# Antibody Recognition of an RNA Polymerase Delta Subunit

The target is the HTH HARE-type domain of the probable DNA-directed RNA polymerase subunit delta from Lactococcus lactis subsp. cremoris.

Target sequence: LSMIEVAHALLEQNGKEMQFSEIIRAIQDYLEKSDDEIKASISSFYTEINTDGSFIPLGNNVWALRSW

Starting antibody Fv: VH: EVQLLESGGGLVQPGGSLRLSCAASGFTSSLDEDSWVRQAPGKGLEWVSSILRIKGPIYYADSVKGRFTISRDNSKNTLYLQMNSLRAEDTAVYYCARSLYIISGGAHGLAVWGQGTTVTVSS VL: QAVLTQPASLSASPGASASLTCTLRSGISVGSYYIYWYQQKPGSPPQYLLRYHSDSSKQQGSGVPSRFSGSKDASANAGILLISGLQSEDEADYYCMIRHDDVYVFGGGTKLTVL

This is the structural model for those sequences.
């Protein structure tokens, strides 16, 4: 499972927007990544969520699904 | 509230087949993971197989690979375990369990368990 | 070499504390793992107690009393389940579990007796 796939599922489950920090923490817990592993992945994941097309930023680093 | 109920256990001869079912009620999420865990009489817990709802990766314990098949019917909210080429060492109570991820709670890792169904493999 | 090792039995007095250990084999480090704990009473399915990775990454199972807590002992390469204020209903089998190489692995279980 990729981080972007988990992010999509997290937003679907939550049913409303999430802070990026909340998304990252939930991904870490779900995939059981160490603190070092999640730190190493944040920059590339941030790029991916911005370019994926399924996600829309709502300002103040709050994210939603475009399908909403 | 998620509830799980196993069925399909029974007595079967070595080499036989049996299909276990796990009926689920309550909410399901694409983050859920469904598992079978067994417990031989007087022994500890042994994980058997899991299926992730996202993209459906399937995993098996080495002891059952090639003999057991996990599957899920989402329209019936039911998990299955098809068990073939059964051996005496497969005798156990079989539990279904579900990993539930709740965002602010972080809960997962086989959080909900059924009551179990007993499989006995004996001549 | 078992991935997780638990002592077979442990006894403790009512009102005291019990510290149940779950030792990871050499070659893997407890610091990298999320440790799950389950309670099982005779004739019943296991019940999820809690998960522990760090003090900032832990989760208590629904309805599980706060006297159950998780920790790690890095020098022993072990996860710890602490049960304080022991009650007679705490007498049960306790299992640890981790996700290792994409599969779940259980420890052998510890039978806790409350004398």
């Amino acid at each position: 499972l990729s981080m972007i796939e988990v992010a999509h599922a997290l937003l679907e489950q939550n049913g409303k927007e999430m802070q990026f920090s909340e998304i990252i923490r939930a991904i870490q817990d779900y995939l059981e990544k160490s603190d070092d592993e999640i730190k190493a992945s944040i920059s590339s994941f941030y790029t991916e969520i911005n370019t994926d097309g399924s996600f829309i930023p709502l300002g103040n680093n709050v994210w939603a699904l475009r399908s909403w | 509230e998620v509830q799980l109920l196993e069925s399909g256990g029974g007595l079967v001869q070595p080499g036989g087949s049996l299909r276990l079912s796990c009926a689920a009620s309550g909410f399901t999420s694409s983050l859920d993971e469904d598992s079978w865990v067994r417990q031989a009489p007087g022994k500890g817990l042994e994980w058997v197989s899991s299926i992730l709802r996202i993209k459906g990766p399937i995993y098996y314990a080495d002891s059952v690979k090639g003999r057991f098949t996990i599957s899920r019917d989402n329209s019936k909210n039911t998990l299955y375990l098809q068990m073939n080429s059964l051996r005496a060492e497969d005798t156990a109570v079989y539990y279904c369990a579900r990993s539930l991820y709740i965002i602010s709670g972080g809960a997962h890792g086989l959080a909900v368990w059924g009551q179990g169904t007993t499989v006995t493999v004996s001549s | 070499q078992a991935v997780l090792t638990q002592p077979a039995s442990l006894s403790a007095s009512p009102g005291a504390s019990a510290s149940l250990t779950c030792t990871l084999r050499s070659g893997i480090s407890v610091g990298s793992y999320y440790i799950y704990w389950y309670q099982q009473k005779p004739g019943s399915p296991p019940q999820y107690l809690l998960r522990y990775h760090s003090d900032s990454s832990k989760q208590q199972g629904s309805g599980v009393p706060s006297r159950f807590s998780g920790s790690k002992d890095a020098s022993a390469n072990a996860g710890i389940l602490l049960i304080s204020g022991l009650q007679s209903e705490d007498e049960a089998d306790y299992y640890c579990m981790i996700r290792h190489d994409d599969v779940y692995v259980f420890g052998g279980g510890t039978k806790l007796t409350v004398l």

All structures and changes in binding described here come from prediction, not measurement.

## The edges of the site, near target L1 and D29

Round 1 changes L to S at position H:52 and S to Y at position L:57 (H: and L: mark the sequentially numbered heavy and light chains; target residues have no prefix). The pair neither helps nor hurts predicted binding appreciably, so the starting design remains the template, the best design so far.

The tyrosine trades serine's hydrogen bond to D29 for one to Q28 and lies against R25, Q28 and D29. Meanwhile, H:52 stops grazing L1 and Y30, and H:I54 leaves L1. These gains and losses may cancel.

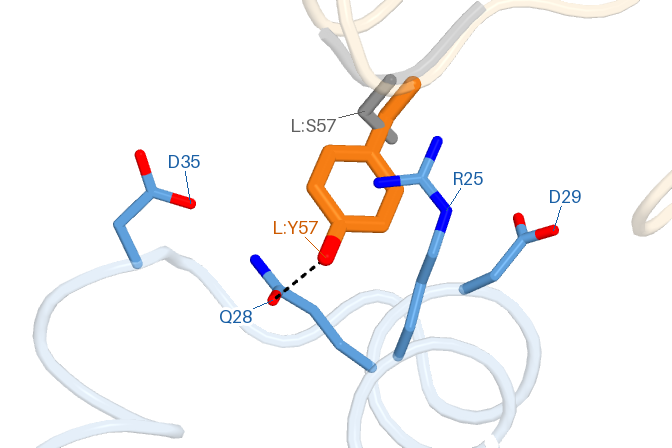
S (gray) to Y (orange) at position L:57, with target R25, Q28 and D29 in blue. Here and below, any dashes link polar atoms that lie close in one sampled model; the text counts only contacts that most of the models share.

Round 2 changes I to W at position H:54 and H to R at position H:108. The complex is predicted to hold about as tightly as the template, which is kept. Tryptophan reaches A9 as well as L1, and arginine adds a hydrogen bond to the Y30 backbone. However, H:Y101 loses its packing against Y30, and L:Y36 against E32, so the larger side chains seem mainly to redistribute contact.

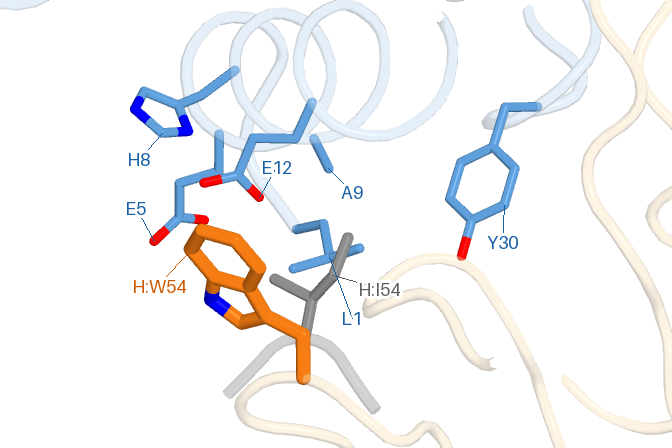
I to W at position H:54, with target residues including L1, A9 and Y30.

## Target D29 and E32, and the patch around L10 and Y30

Round 3 changes I to M at position H:54, I to R at H:103, Y to T at L:34 and R to H at L:51. Given these mutations, binding is expected to be greatly diminished, and they are discarded.

The variant cannot be placed reliably, leaving only the old contacts as clues. Arginine puts a charge where H:I103 meets L10, N14 and M18. Threonine is probably too short to copy tyrosine's hydrogen bonds to the Q28 and K33 backbone, and mostly neutral histidine is a poor substitute in the salt bridge to D29.

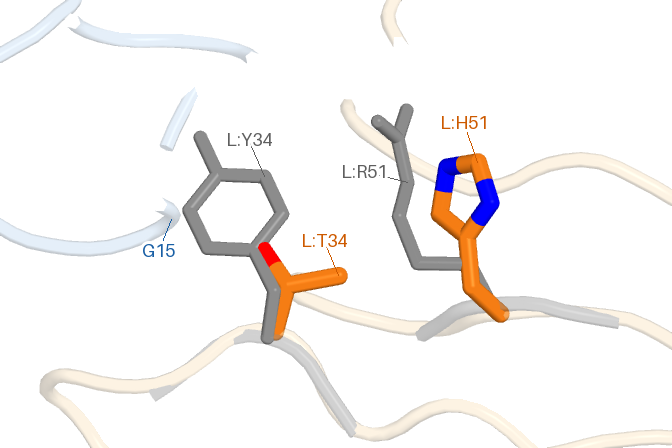
Y to T at position L:34 and R to H at L:51, with the old binder overlaid on the new pose and target G15 drawn.

Round 4 changes S to L at position H:30, L to K at H:31, Y to L at H:101 and H to L at L:53. The model says this severely weakens the interface, and the template stands. No dependable arrangement emerges. In the template, H:S30 and L:H53 only brush the target, whereas H:L31 and H:Y101 both cover L10 and Y30. Bringing a charge to this hydrophobic patch while removing an aromatic ring is a plausible cause.

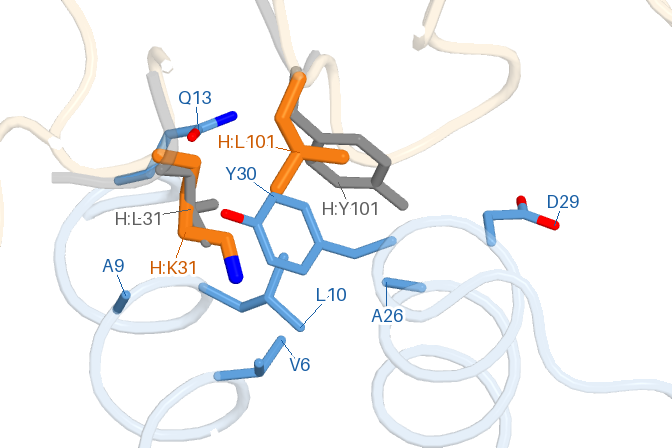
L to K at position H:31 and Y to L at H:101, with target residues including A9, L10, A26 and Y30.

Round 5 changes R to H at position L:51 and S to K at position L:57. The variant is predicted to be a worse binder than the template and is dropped. Both original residues engage D29, arginine through a salt bridge and serine through a hydrogen bond. Lysine's positive charge apparently does not compensate, although the new geometry is uncertain.

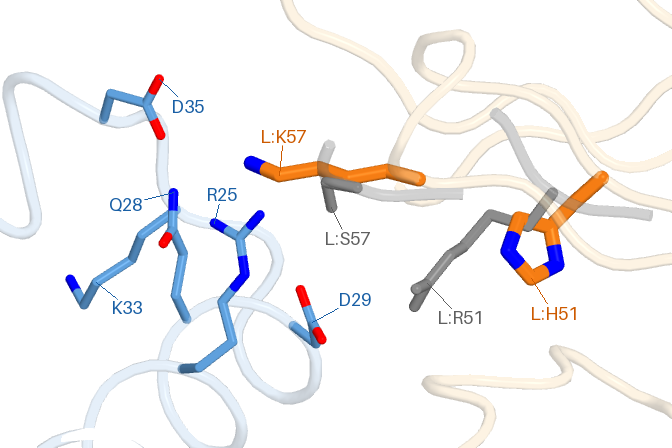
S to K at position L:57 and R to H at L:51, with target residues including R25, Q28 and D29.

## The heavy-chain loops around target Q13

Round 6 evaluates I to L at position H:102 and H to W at position H:108, which together do little to help or hurt computed binding. The template is unchanged. Leucine skims Q13 as isoleucine does, while tryptophan gives up histidine's contact with Y30. The L:R51 salt bridge to D29 and the H:I54 contact with L1 also disappear. These losses may be offset by H:I103, which now rests against Q13 and hydrogen-bonds to it through its own backbone.

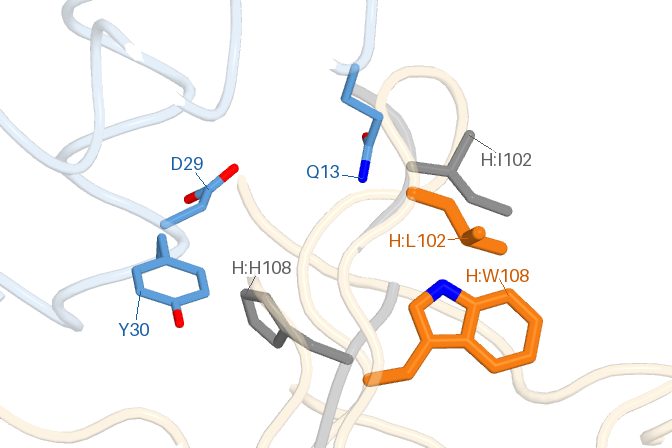
H to W at position H:108 and I to L at H:102, with target Q13, D29 and Y30.

Round 7 changes Y to I at position H:101 and Y to H at position L:34. The modelled complex holds less tightly than the template, so both tyrosines stay. With no trustworthy structure, the explanation is tentative: isoleucine lacks the flat ring that covers L10, A26 and Y30, and histidine may not reach the backbone of Q28 and K33.

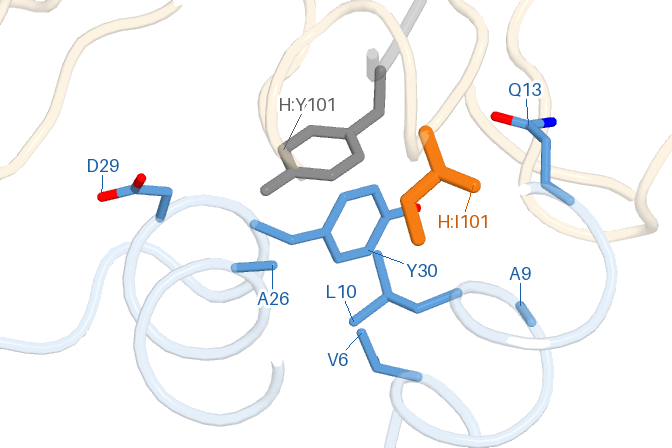
Y to I at position H:101, with target residues including L10, A26 and Y30.

Round 8 changes I to L at position H:54 and I to V at position H:103. With this pair, the model expects improved binding, and the variant becomes the template.

Leucine keeps the contact with L1. Valine, one carbon smaller than isoleucine, settles against Q13 instead of L10, N14 and M18. Elsewhere, L:R51 gains a salt bridge to E32 and H:Y101 leaves A26. These conservative mutations may let the antibody seat better, but neither can be credited alone.

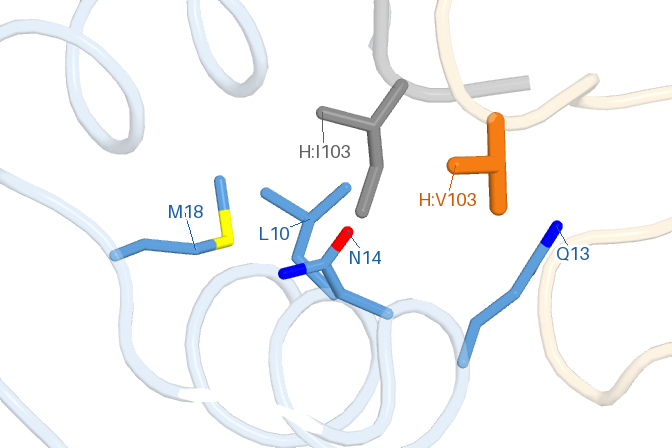
I to V at position H:103, with target L10, Q13, N14 and M18.

Round 9 changes E to A at position H:33, S to G at H:99, Y to F at H:101 and A to S at H:111. According to the model, this strengthens the interface, and all four mutations enter the template.

Of these positions, only H:101 touches the target steadily. Phenylalanine keeps a ring against L10 and Y30, retains the backbone hydrogen bond to Q13 and adds packing with D29. H:L31 also reaches Q13, and H:L54 reaches V6 and A9, though some hydrogen bonds to D29 and K33 vanish. The other mutations might act indirectly, by reshaping the loops or removing a negative charge near an acidic target.

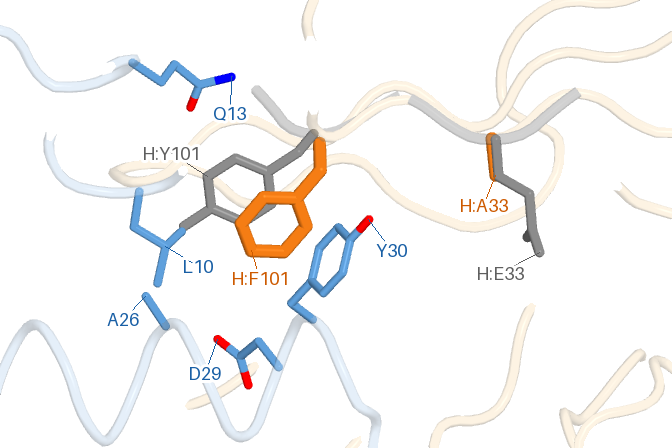
Y to F at position H:101 and E to A at H:33, with target residues including L10, Q13, D29 and Y30.

Round 10 changes S to W at position H:30, L to V at H:31, V to N at H:103 and Y to N at L:36. The variant is a far worse predicted binder than the template and is set aside. Its placement is unresolved. Valine may fall short of leucine's reach across A9, L10, Q13 and Y30. Polar asparagine seems ill suited to L10 and M18, which H:V103 touches in the current template, and may be too short to replace L:Y36 against E32.

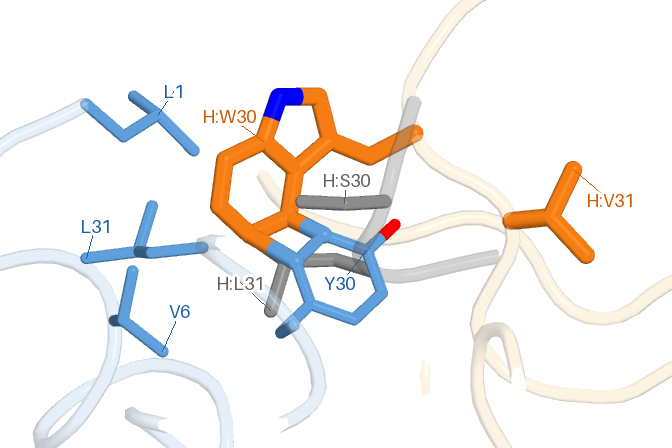
L to V at position H:31 and S to W at H:30, with the old binder overlaid on the new pose and target L1, V6, Y30 and L31 drawn.

## The target's N-terminal leucine

Round 11 evaluates P to L at position H:57 and A to Q at position H:107, which slightly help predicted binding and join the template. Leucine, like proline, lies against L1, while glutamine makes a glancing contact with D29 where alanine has no steady partner. H:F101 gains contact with A26 and L:R99 hydrogen-bonds to the Y30 backbone, while H:L52 leaves L1. The mutated residues' own contacts do not clearly explain the small gain.

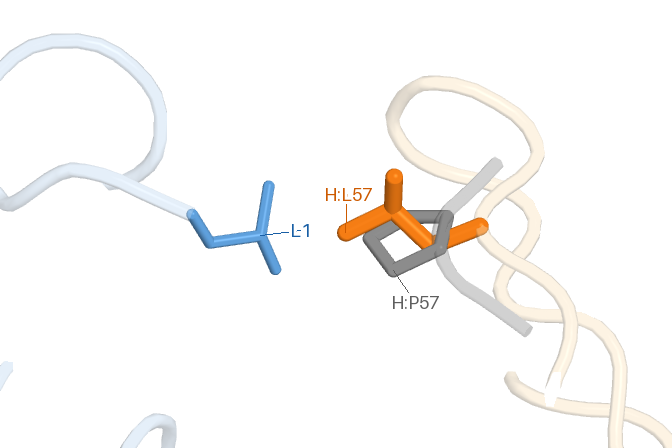
P to L at position H:57, with target L1.

## The loops facing target Y30 and E32

Round 12 changes F to H at position H:101, I to Y at H:102, S to Y at L:32 and Y to R at L:34. This complex is computed to hold far less tightly than the template and is not pursued.

The light-chain contacts look attractive: arginine forms a salt bridge with D29, and L:Y32 meets S34. H:102 still only skims Q13. Histidine, however, loses phenylalanine's packing with A26 and D29, H:V103 leaves L10, and L:R99 loses its bond to Y30. New polar contacts apparently cannot repay the disturbed packing.

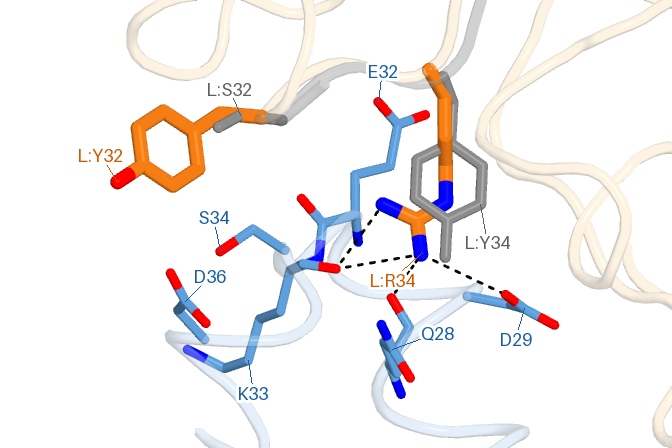
Y to R at position L:34 and S to Y at L:32, with target residues including D29, E32 and S34.

Round 13 changes L to W at position H:31 and R to K at position L:99. Binding is expected to be sharply diminished, and the template stays. Tryptophan merely grazes Q13, abandoning leucine's contacts with A9, L10 and Y30. Lysine remains against E32 but lacks arginine's bond to the Y30 backbone. H:S29 and H:F101 also lose their hydrogen bonds to Q13, suggesting that the bulky ring displaces the antibody.

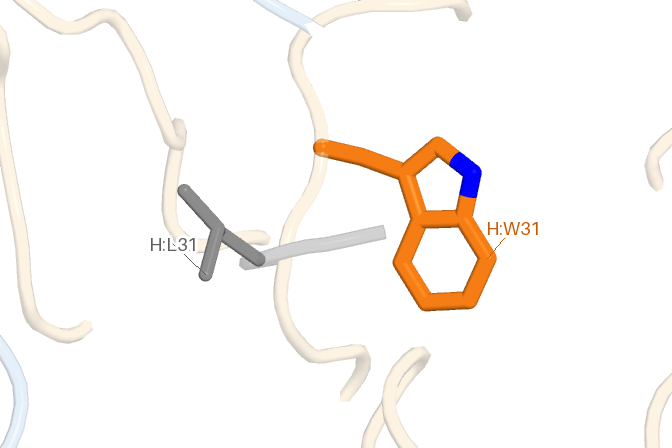
L to W at position H:31, with the old binder overlaid on the new pose and no target residue near enough to draw.

Round 14 changes L to I at position H:31 and Y to K at position L:36. The model says the pair weakens the interface, and neither mutation is kept. Isoleucine retains A9 and Y30 but loses L10 and Q13, and H:V103 also stops packing against those two residues. Lysine replaces tyrosine's hydrogen bond and packing at E32 with a salt bridge. Side-chain shape may matter more here than added charge, although the two effects are not separated.

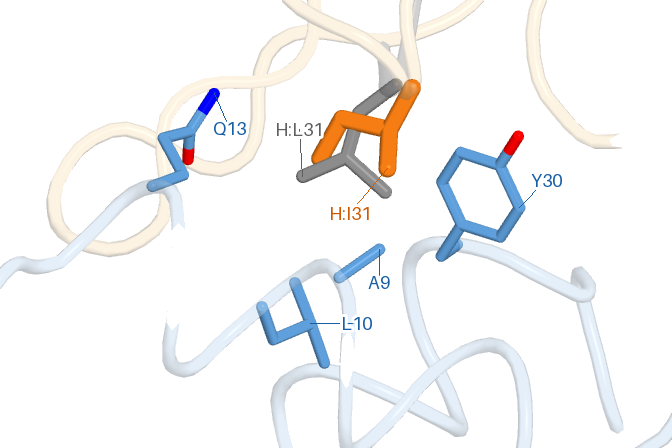
L to I at position H:31, with target A9, L10, Q13 and Y30.

## The whole interface

The best design combines the mutations of rounds 8, 9 and 11. It is predicted to bind far better than the starting antibody, with moderate confidence in the modelled interface.

Final sequence: VH: EVQLLESGGGLVQPGGSLRLSCAASGFTSSLDADSWVRQAPGKGLEWVSSILRLKGLIYYADSVKGRFTISRDNSKNTLYLQMNSLRAEDTAVYYCARGLFIVSGGQHGLSVWGQGTTVTVSS VL: QAVLTQPASLSASPGASASLTCTLRSGISVGSYYIYWYQQKPGSPPQYLLRYHSDSSKQQGSGVPSRFSGSKDASANAGILLISGLQSEDEADYYCMIRHDDVYVFGGGTKLTVL

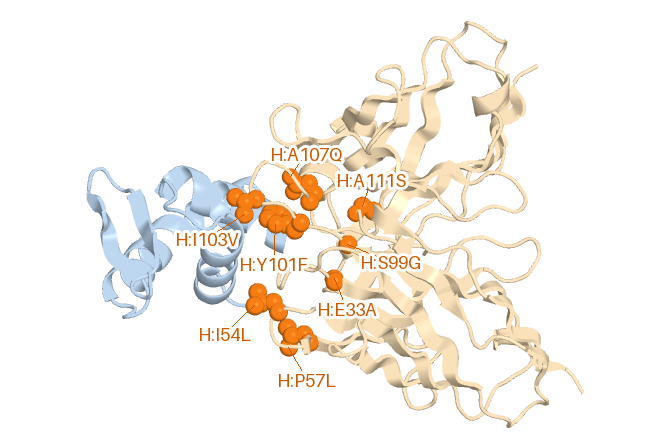
The final complex, with the target pale blue, the binder pale orange and side chains that differ from the start as orange spheres.

The predictions favor close hydrophobic cover for the patch around L10 and Y30: leucine at H:31, phenylalanine at H:101 (tyrosine also serves) and compact valine at H:103. H:S29 and the backbones of H:101 and H:103 supply hydrogen bonds to Q13. At the edge, leucines at H:54 and H:57 cover L1, while H:K55 pairs with E5.

Along the acidic stretch from D29 to E32, they favor keeping tyrosines at L:34 and L:36, which both pack and hydrogen-bond, and arginines at L:51 and L:99. L:57 appears to accept serine or tyrosine.

The predictions argue against charged, bulky or beta-branched residues at H:31, aliphatic residues or histidine at H:101, polar residues at H:103, and exchanging the light-chain tyrosines for shorter or positively charged side chains. Each preference is inferred from mutations made in combination.